# Mutations in an antibody Fv against Bacillus subtilis YnaB

The target is the uncharacterized protein YnaB: MEDATFHFKDPASPQEISDIEQKLGVTFPNDYKEFLLQHNGMEMFDGIEILSLEGIIEYNEVQDFPEGYVLIGYHFDGRYVIDTNKSKNGLGYMLYLDSIDDIEDAINLDSNFEIWFDMLVSLNGTKYWEVNPNLQEYYKLVSE

The starting Fv, numbered sequentially along each chain: VH: QVQLQESGPGLVKPSETLSLTCTVSGFTPEAYYDHWVRQAPGKGLEWLGVIGSEGAITYNTPFTSRLTISVDTSKNQFSLKLSSVTAADTAVYYCARYEPPFDFHWGQGTLVTVSS VL: EIVLTQSPDFQSVTPKEKVTITCRASQSVSNSLHWYQQKPDQSPKLLIKHASTLESGIPSRFSGSGSGTDFTLTINSLEAEDAATYYCQQTYNLPLTFGQGTKLEIK

Folding the sequences together gives this model.
Amino acid sequence: MEDATFHFKDPASPQEISDIEQKLGVTFPNDYKEFLLQHNGMEMFDGIEILSLEGIIEYNEVQDFPEGYVLIGYHFDGRYVIDTNKSKNGLGYMLYLDSIDDIEDAINLDSNFEIWFDMLVSLNGTKYWEVNPNLQEYYKLVSE
Amino acid sequence: QVQLQESGPGLVKPSETLSLTCTVSGFTPEAYYDHWVRQAPGKGLEWLGVIGSEGAITYNTPFTSRLTISVDTSKNQFSLKLSSVTAADTAVYYCARYEPPFDFHWGQGTLVTVSS
Amino acid sequence: EIVLTQSPDFQSVTPKEKVTITCRASQSVSNSLHWYQQKPDQSPKLLIKHASTLESGIPSRFSGSGSGTDFTLTINSLEAEDAATYYCQQTYNLPLTFGQGTKLEIK
């Protein structure tokens, strides 16, 4: 019986990742790049989209973000953003942004991509920072 | 611009399967979510389910045993099959495409009558 | 499932008057609440997106407000063509849900 919860895309190549980093003028976090080397995008939990590199180009062109912020996914009409200005040295670069909110109103998930992804998978796609803020705080503590 | 058109038989006999296709024309982005919504005569809008661009599916709970939604990306089409229909399934059926962050595109709707 | 409850179910309204329709969600939907107008034999037409953003081409007499659980659609000076059924819809979580509808009639 097929599991319809996850739909994985084929891996990106290192060159494809490098080309997009150059085009956007950013350096992606290593954990996010490791994900792309396994899957160039993913759809999960009936409305969560992790964009392919091609989709990143398409969807970021219409965002009005400061330099270094990259939309990488959707959660219904919510948005997941990487702040590449923070990603060099650890955690805290994953942001959640409601539908039409500006970047200044983003919720800092206090997570890197790997922790964010693990939390979503473990909680069946729940927006965990809105339901149980203690889980977000717990992850900050154990990631030290 | 994106346009959606429902097609399929307008009359279905009780106990048979209602089958509809939605054809989408215009630009297709990477992320989209295709929905079926119906409206019985004189009633409100009832969401049936969604299929994502990569095939993730959610059905509304009352329909999980009877409803199948599928996609044919090569034809830019998605389909609905509702099995074991009764007169209660008589409705106008709408297809719709949601494109994040913010576009909902609706078809014009097609009436399906369940009658012997 | 997030239940959307509209009020009133039905309202008969004199032209040029202000009309207010409310939508209450059973849990927070943040600003992911949208308003549709539906005239007989037509598909739903988006009026207001994300609680308060007016859709392109919609007359400025329509406005929306609210966030979280309590939302309001306002028609500031009702016109005859505004006779229709109005629905709220949330897109915060699946399943997507609609309010039961508010029918506006002129007179």
């Amino acid at each position: 019986m097929e599991d319809a919860t996850f739909h994985f895309k084929d891996p990106a190549s290192p060159q494809e990742i490098s080309d997009i980093e150059q085009k956007l003028g950013v350096t992606f976090p290593n954990d996010y790049k490791e994900f792309l080397l396994q899957h160039n995008g993913m759809e999960m939990f009936d409305g969560i989209e992790i964009l392919s590199l091609e989709g990143i180009i398409e969807y970021n062109e219409v965002q009005d973000f400061p330099e270094g912020y990259v939309l990488i996914g959707y959660h219904f009409d919510g948005r997941y953003v990487i702040d590449t200005n923070k990603s060099k040295n650890g955690l805290g670069y994953m942001l959640y942004l409601d539908s039409i909110d500006d970047i200044e109103d983003a919720i800092n998930l206090d997570s890197n991509f790997e922790i964010w992804f693990d939390m979503l998978v473990s909680l069946n796609g729940t927006k965990y920072w809105e339901v149980n803020p203690n889980l977000q705080e717990y992850y900050k503590l154990v990631s030290e | 611009q994106v346009q959606l058109q429902e097609s399929g038989p307008g009359l279905v006999k009780p106990s048979e399967t209602l089958s509809l296709t939605c054809t989408v024309s215009g630009f297709t982005p990477e992320a989209y979510y295709d929905h079926w919504v119906r409206q019985a005569p004189g009633k409100g809008l009832e969401w049936l389910g969604v299929i994502g661009s990569e095939g993730a599916i959610t059905y509304n709970t009352p329909f999980t045993s009877r409803l199948t939604i599928s996609v044919d990306t090569s034809k830019n089409q998605f389909s609905l099959k509702l099995s074991s229909v009764t007169a209660a399934d008589t409705a106008v059926y709408y297809c719709a495409r949601y494109e994040p962050p913010f576009d909902f595109h609706w078809g014009q709707g097609t009436l399906v009558t369940v009658s012997s | 499932e997030i239940v959307l409850t509209q009020s009133p179910d039905f309202q008969s309204v004199t032209p040029k008057e202000k009309v207010t329709i409310t939508c209450r969600a059973s849990q927070s939907v943040s600003n992911s609440l949208h308003w549709y107008q539906q005239k007989p034999d037509q598909s739903p037409k988006l009026l207001i997106k994300h609680a308060s953003t007016l859709e392109s081409g919609i007359p400025s007499r329509f406005s929306g407000s609210g966030s979280g659980t309590d939302f309001t659609l306002t028609i500031n000076s009702l016109e005859a063509e505004d006779a229709a059924t109005y629905y709220c819809q949330q897109t915060y979580n699946l399943p997507l849900t609609f309010g039961q509808g508010t029918k506006l009639e002129i007179k």

All structures and mutation effects here are inferred from computational predictions rather than measured.

## Design 1: heavy-chain p.Glu54Leu and p.Pro100Leu

Swapped into the starting sequence, heavy-chain p.Glu54Leu and p.Pro100Leu boost predicted binding. In CDR-H2, Leu54 gives up a salt bridge to target Lys9, keeps its backbone hydrogen bonds to target His7 and Glu43, and adds contact with target Met42. In CDR-H3, Leu100 reaches target Tyr59 as well as Tyr74. The extra nonpolar contact may help here, though neither mutation is tested alone. This becomes the parent sequence.

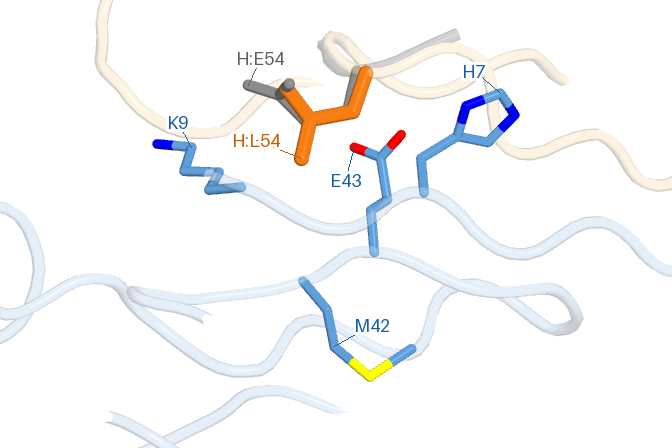
Heavy-chain p.Glu54Leu, with the old side chain gray, the new one orange, and target His7, Lys9, Met42 and Glu43 blue. Each close-up shows one of several predicted models, with close polar atoms joined by dashes; the description keeps to bonds found in a majority of the models.

## Design 2: heavy-chain p.Pro29Gly and p.Ala31Val

If we introduce heavy-chain p.Pro29Gly and p.Ala31Val, predicted binding holds steady. In CDR-H1, either residue at 29 only grazes target Glu58 and Tyr59, while Val31 rests against target Glu49 and Tyr59 just as alanine does. The parent sequence stays.

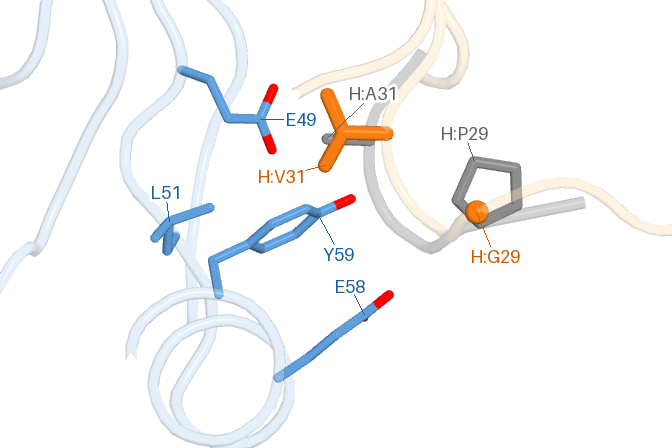
Heavy-chain p.Pro29Gly and p.Ala31Val near target Glu49, Glu58 and Tyr59.

## Design 3: heavy-chain p.Leu100Pro, light-chain p.Ser30Arg

We make two mutations, heavy-chain p.Leu100Pro and light-chain p.Ser30Arg. The prediction is essentially no change in binding. In CDR-L1, Arg30 replaces a hydrogen bond to target Asp98 with salt bridges to target Asp98 and Asp101, while heavy-chain Pro100 loses target Tyr59. A gain and a loss may cancel, or both may be small. Neither is kept.

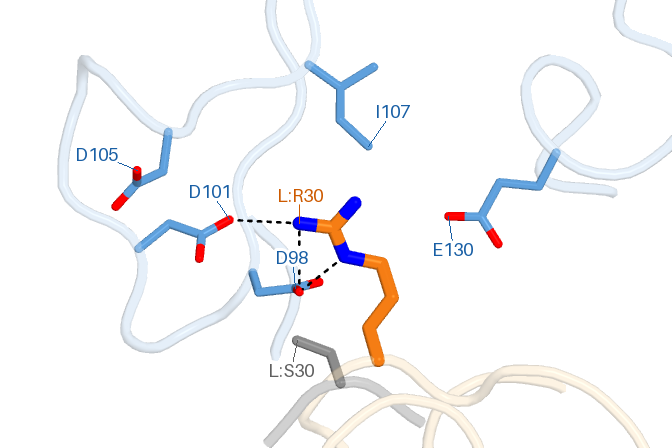
Light-chain p.Ser30Arg near target Asp98, Asp101 and Ile107.

## Design 4: heavy-chain p.Ala56Met and p.Tyr98Arg

Placed in the parent sequence, heavy-chain p.Ala56Met and p.Tyr98Arg leave modelled binding about the same. Met56 extends alanine's contacts to target His7 and Phe45. Arg98 stays against target Phe76 and turns a hydrogen bond with target Asp77 into a salt bridge. The added contacts bring no net benefit, and we keep neither mutation.

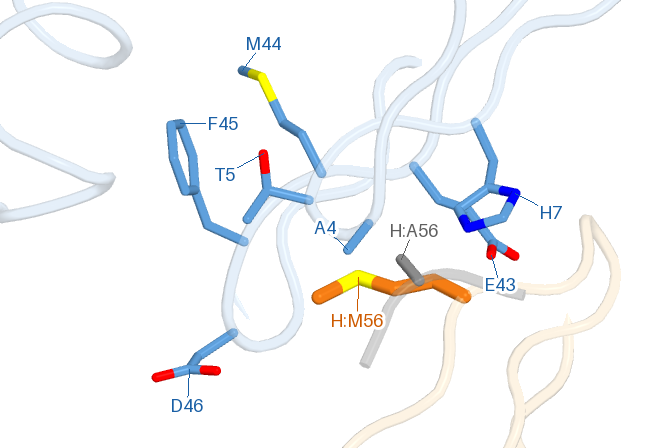
Heavy-chain p.Ala56Met among target His7, Glu43, Met44 and Phe45.

## Design 5: heavy-chain p.Pro29Gly, light-chain p.Tyr92Lys

With heavy-chain p.Pro29Gly and light-chain p.Tyr92Lys, we see tighter predicted binding. In CDR-L3, Tyr92 hydrogen-bonds to target Glu130, whereas Lys92 forms salt bridges with both target Asp98 and Glu130. Pairing with these acids probably outweighs repulsion from nearby target Lys127. Heavy-chain Gly29 remains peripheral, so lysine is the likelier contributor. Both enter the parent sequence.

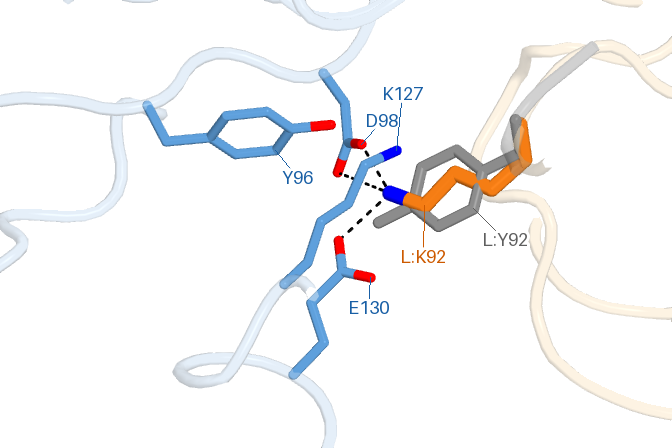
Light-chain p.Tyr92Lys beside target Asp98, Lys127 and Glu130.

## Design 6: heavy-chain p.Ala31Arg and p.Thr58Arg

The binder receives heavy-chain p.Ala31Arg and p.Thr58Arg. Predicted binding declines. Arg31 gains salt bridges to target Glu43 and Glu49, and Arg58 pairs with target Asp46 instead of bonding to its backbone. However, heavy-chain Glu30 loses its salt bridge to target Lys9, suggesting that the long arginines disturb neighboring contacts. Both are dropped.

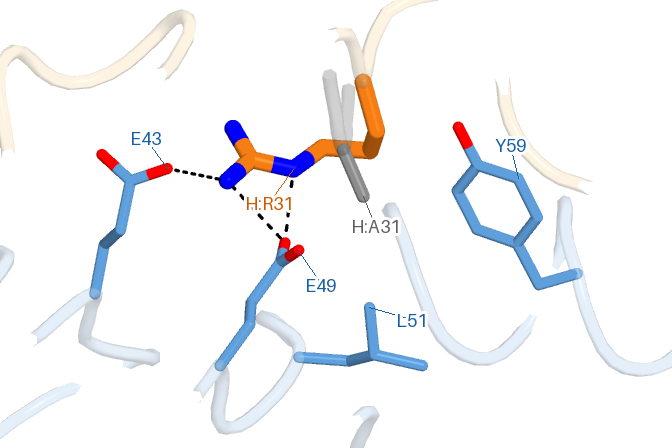
Heavy-chain p.Ala31Arg near target Glu43, Glu49 and Tyr59.

## Design 7: heavy-chain p.Ser53Lys, light-chain p.Asn31Lys

Swapped in together, heavy-chain p.Ser53Lys and light-chain p.Asn31Lys hardly alter predicted binding. Heavy-chain position 53 bonds to target Glu43 through its backbone, which lysine preserves. Light-chain Lys31 trades hydrogen bonds with target Ser99 and Asp101 for contact with target Ile100. Neither lysine finds a salt bridge, and the parent sequence stands.

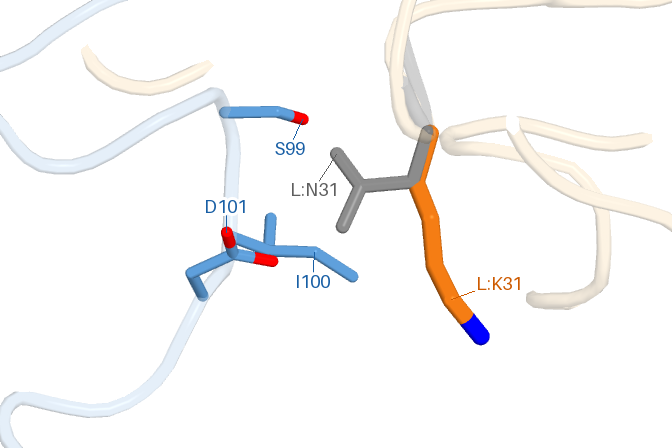
Light-chain p.Asn31Lys beside target Ser99, Ile100 and Asp101.

## Design 8: heavy-chain p.Leu54Phe and p.Ala56Gly

If we introduce heavy-chain p.Leu54Phe and p.Ala56Gly, predicted binding is far looser. In the parent sequence, both positions lie against target Glu43 and bond to it through their backbones. The variant cannot be placed reliably on the target, so no new contacts explain the result. A bulky ring and a flexible glycine might unsettle CDR-H2. We discard both.

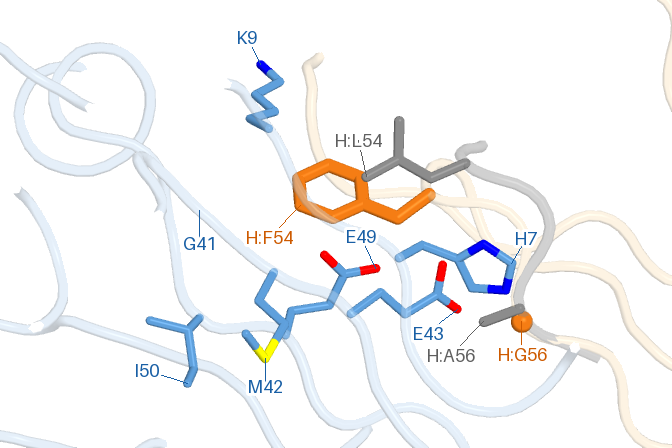
Heavy-chain p.Leu54Phe and p.Ala56Gly with target His7, Lys9 and Glu43.

## Design 9: light-chain p.His50Tyr and p.Leu94Tyr

Two mutations are made, light-chain p.His50Tyr and p.Leu94Tyr. The outcome is a large decline in computed binding. In CDR-L2, Tyr50 keeps histidine's hydrogen bond to target Asp77 and adds contact with target Ser99. Tyr94 meets target Gly47 as well as Asp46 and Phe76. These contacts do not explain the loss, though the larger rings may shift the fit. Neither is retained.

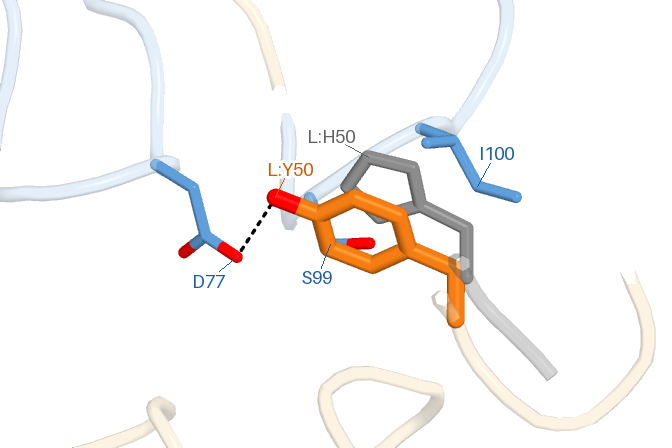
Light-chain p.His50Tyr near target Asp77, Ser99 and Ile100.

## Design 10: heavy-chain p.Ser53Asn, light-chain p.Thr91His

Added to the parent sequence, heavy-chain p.Ser53Asn and light-chain p.Thr91His impair predicted binding. Asn53 keeps the backbone bond to target Glu43, and His91 keeps threonine's contacts with target Phe76 and Asp77. The cause is unclear locally, although heavy-chain Glu30 loses hydrogen bonds to target Ser52 and Tyr59. We set the pair aside.

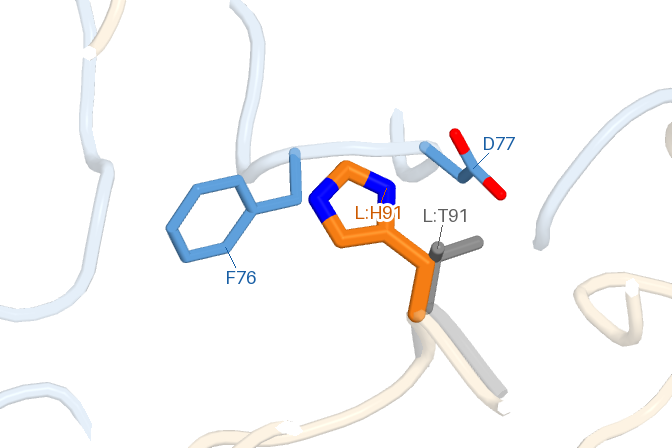
Light-chain p.Thr91His beside target Phe76 and Asp77.

## Design 11: heavy-chain p.Ala56Ser, light-chain p.Lys92Tyr

With heavy-chain p.Ala56Ser and light-chain p.Lys92Tyr, we see much looser modelled binding. Ser56 gains hydrogen bonds to target His7, Glu43 and Asp46 but leaves target Met44. Tyr92 replaces both of lysine's salt bridges with a hydrogen bond to target Glu130. Lost charge pairing plausibly contributes, as may the loss of heavy-chain Tyr33 and His35 contacts with target Phe76. The parent sequence stays.

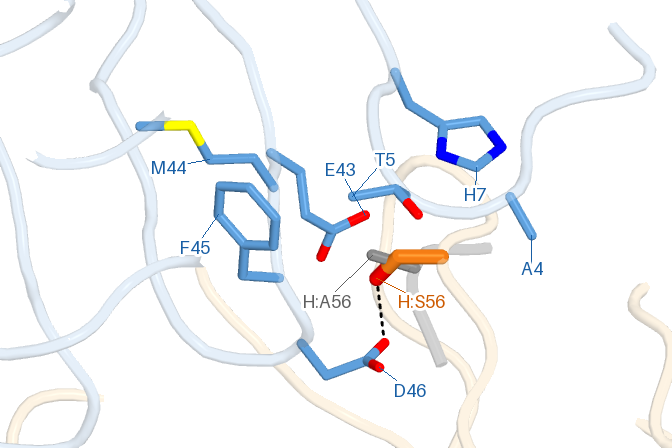
Heavy-chain p.Ala56Ser among target His7, Glu43, Met44 and Asp46.

## Design 12: heavy-chain p.Leu54Tyr and p.Ala56Arg

We make heavy-chain p.Leu54Tyr and p.Ala56Arg. Predicted binding falls sharply. Tyr54 reaches target Glu49 but loses leucine's packing against target His7 and Lys9 and its backbone bond to target Glu43. Arg56 adds a salt bridge to target Asp46. Together with design 8, this suggests that an aromatic ring fits poorly at 54, although position 56 changes both times. Neither is kept.

## Design 13: heavy-chain p.Leu100Asp, light-chain p.Thr53Leu

Swapped into the parent sequence, heavy-chain p.Leu100Asp and light-chain p.Thr53Leu leave predicted binding much as it is. Asp100 still meets target Tyr74, now with a hydrogen bond, and also touches target Tyr59. That bond may offset the cost of partly burying a charge. Light-chain position 53 goes from no stable contact to merely brushing target Ile100. Neither carries forward.

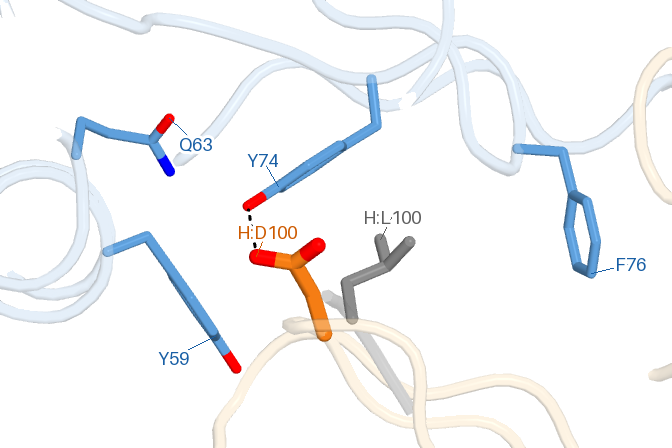
Heavy-chain p.Leu100Asp beside target Tyr59 and Tyr74.

## Design 14: heavy-chain p.Ala31Leu and p.Gly55Arg

If we introduce heavy-chain p.Ala31Leu and p.Gly55Arg, computed binding stays level. Leu31 reaches beyond alanine to target Leu51 and Tyr74, but heavy-chain positions 54 and 55 lose their backbone bonds to target His7. Better packing in one loop may balance poorer bonding in the other. The parent sequence is unchanged.

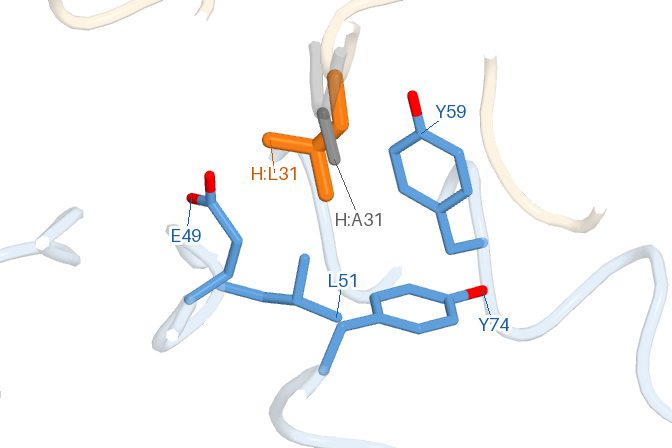
Heavy-chain p.Ala31Leu among target Glu49, Leu51, Tyr59 and Tyr74.

## Design 15: heavy-chain p.Leu54Glu and p.Leu100Pro

The binder receives heavy-chain p.Leu54Glu and p.Leu100Pro. The prediction is little change in binding. Glu54 keeps leucine's contacts with target His7, Lys9 and Glu43, and Pro100 still meets target Tyr74. This reverses design 1 without a clear penalty, so that earlier benefit seems to depend on the surrounding sequence. Both leucines stay.

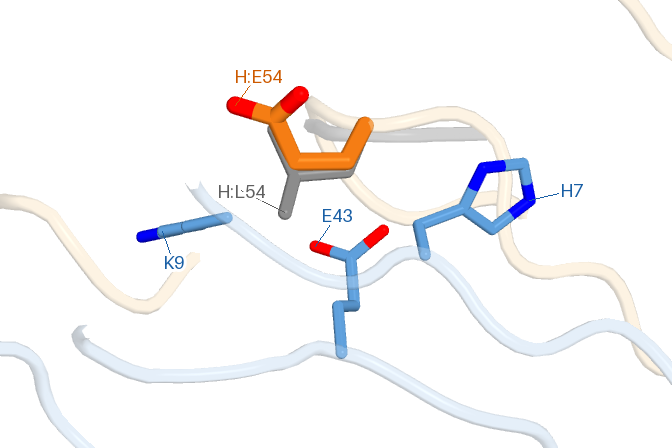
Heavy-chain p.Leu54Glu near target His7, Lys9 and Glu43.

## Design 16: heavy-chain p.Ala31Val and p.Gly52Met

Placed in the parent sequence, heavy-chain p.Ala31Val and p.Gly52Met strengthen predicted binding. Gly52 scarcely reaches target Glu43, whereas Met52 lies against target Glu43, Gly47 and Glu49. Its flexible side chain probably fills space that glycine leaves empty. Val31 repeats alanine's contacts, as in design 2, making methionine the likelier cause, though it is not isolated. Both carry forward.

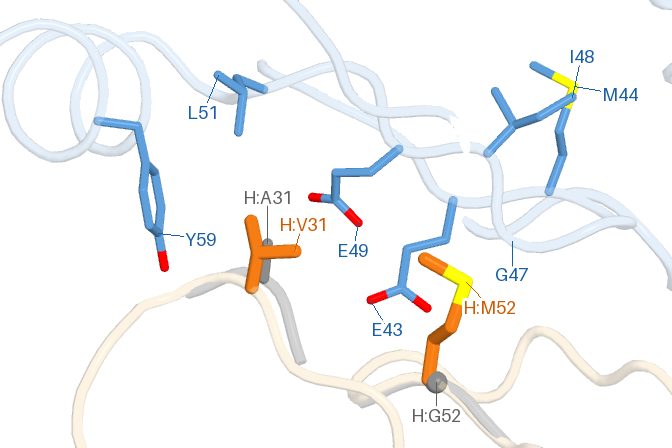
Heavy-chain p.Ala31Val and p.Gly52Met with target Glu43, Gly47, Glu49 and Tyr59.

## Design 17: heavy-chain p.Ser53Lys and p.Glu99Thr

With heavy-chain p.Ser53Lys and p.Glu99Thr, we see slightly tighter predicted binding. Lys53 loses serine's side-chain hydrogen bond to target Glu43 but keeps the backbone one. Neither residue at 99 contacts the target consistently. Contacts do not explain the small gain, but a more positive binder may suit this acidic surface. Both join the parent sequence.

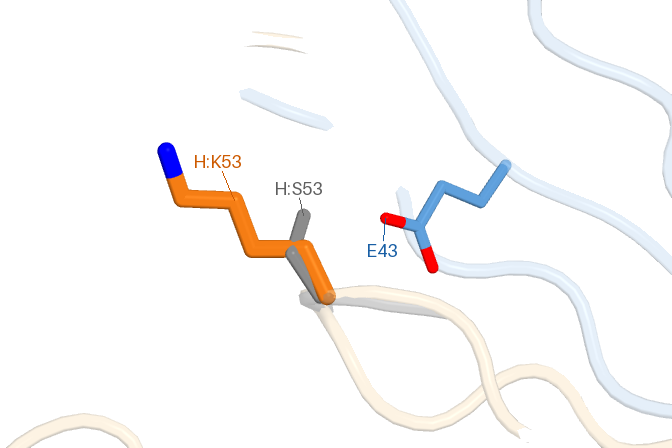
Heavy-chain p.Ser53Lys beside target Glu43.

## Design 18: heavy-chain p.Gly29His and p.Leu54Gln

We make heavy-chain p.Gly29His and p.Leu54Gln. Modelled binding is essentially unchanged. His29 adds a hydrogen bond to target Glu58, which glycine only skims. Gln54 preserves leucine's contacts with target His7, Lys9 and Glu43, suggesting that shape matters more than polarity there. Neither is adopted.

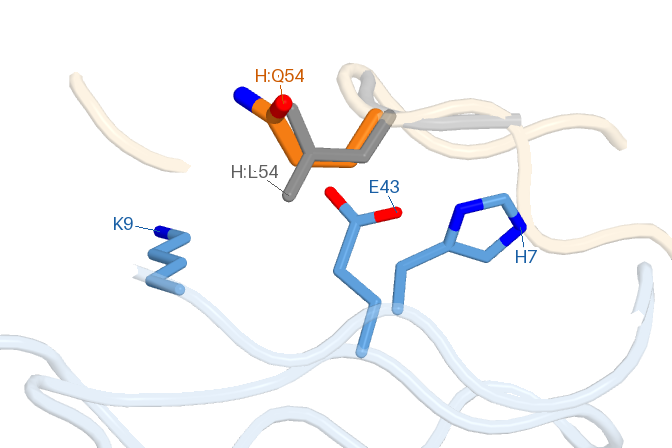
Heavy-chain p.Leu54Gln near target His7, Lys9 and Glu43.

## Design 19: heavy-chain p.Gly29Ser, light-chain p.Lys92Tyr

Swapped in together, heavy-chain p.Gly29Ser and light-chain p.Lys92Tyr weaken predicted binding. Ser29 gains a hydrogen bond to target Tyr59. Tyr92 hydrogen-bonds to target Glu130 but forfeits the salt bridges to it and target Asp98. As in design 11, removing lysine accompanies a decline, which supports a role for its charge. We keep the parent sequence.

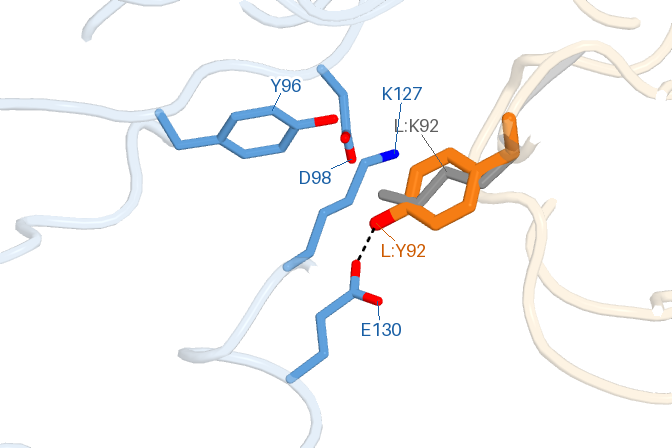
Light-chain p.Lys92Tyr beside target Asp98, Lys127 and Glu130.

## What YnaB wants from a binder

Design 17 is the best overall, with far better predicted binding than the start: VH: QVQLQESGPGLVKPSETLSLTCTVSGFTGEVYYDHWVRQAPGKGLEWLGVIMKLGAITYNTPFTSRLTISVDTSKNQFSLKLSSVTAADTAVYYCARYTLPFDFHWGQGTLVTVSS VL: EIVLTQSPDFQSVTPKEKVTITCRASQSVSNSLHWYQQKPDQSPKLLIKHASTLESGIPSRFSGSGSGTDFTLTINSLEAEDAATYYCQQTKNLPLTFGQGTKLEIK

It carries heavy-chain p.Pro29Gly, p.Ala31Val, p.Gly52Met, p.Ser53Lys, p.Glu54Leu, p.Glu99Thr and p.Pro100Leu, plus light-chain p.Tyr92Lys.

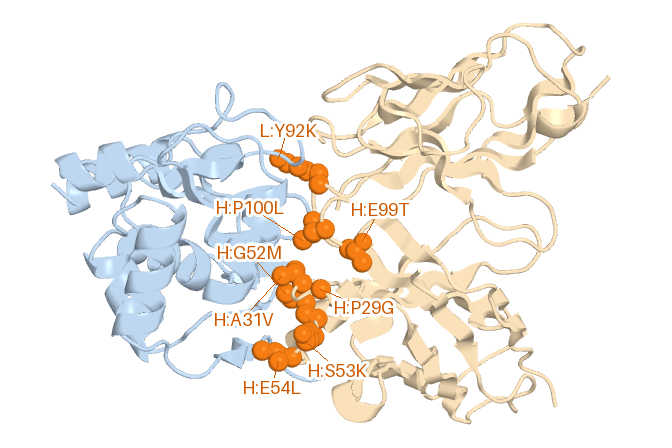
The final complex, with the target pale blue, the binder pale orange, and side chains that differ from the start as orange spheres.

The predictions favor lysine at light-chain 92, pairing with target Asp98 and Glu130, and a flexible nonpolar side chain at heavy-chain 52, against target Glu43, Gly47 and Glu49. They also favor preserving CDR-H2 backbone bonds to target His7 and Glu43, with a nonaromatic residue at heavy-chain 54. Heavy-chain 31 suits an aliphatic side chain against target Tyr59, while heavy-chain 29 and 100 accept varied chemistry. Around target Phe76 and Asp77, the modelled interface rests on packing and hydrogen bonds from heavy-chain Tyr33 and Tyr98 and light-chain Ser32, Thr91 and Leu94.

The predictions disfavor aromatic rings at heavy-chain 54, paired tyrosines at light-chain 50 and 94, and heavy-chain Asn53 with light-chain His91. Despite the target's many acids, no design that adds arginine improves predicted binding. Because the mutations come in pairs, each single-position preference remains an inference.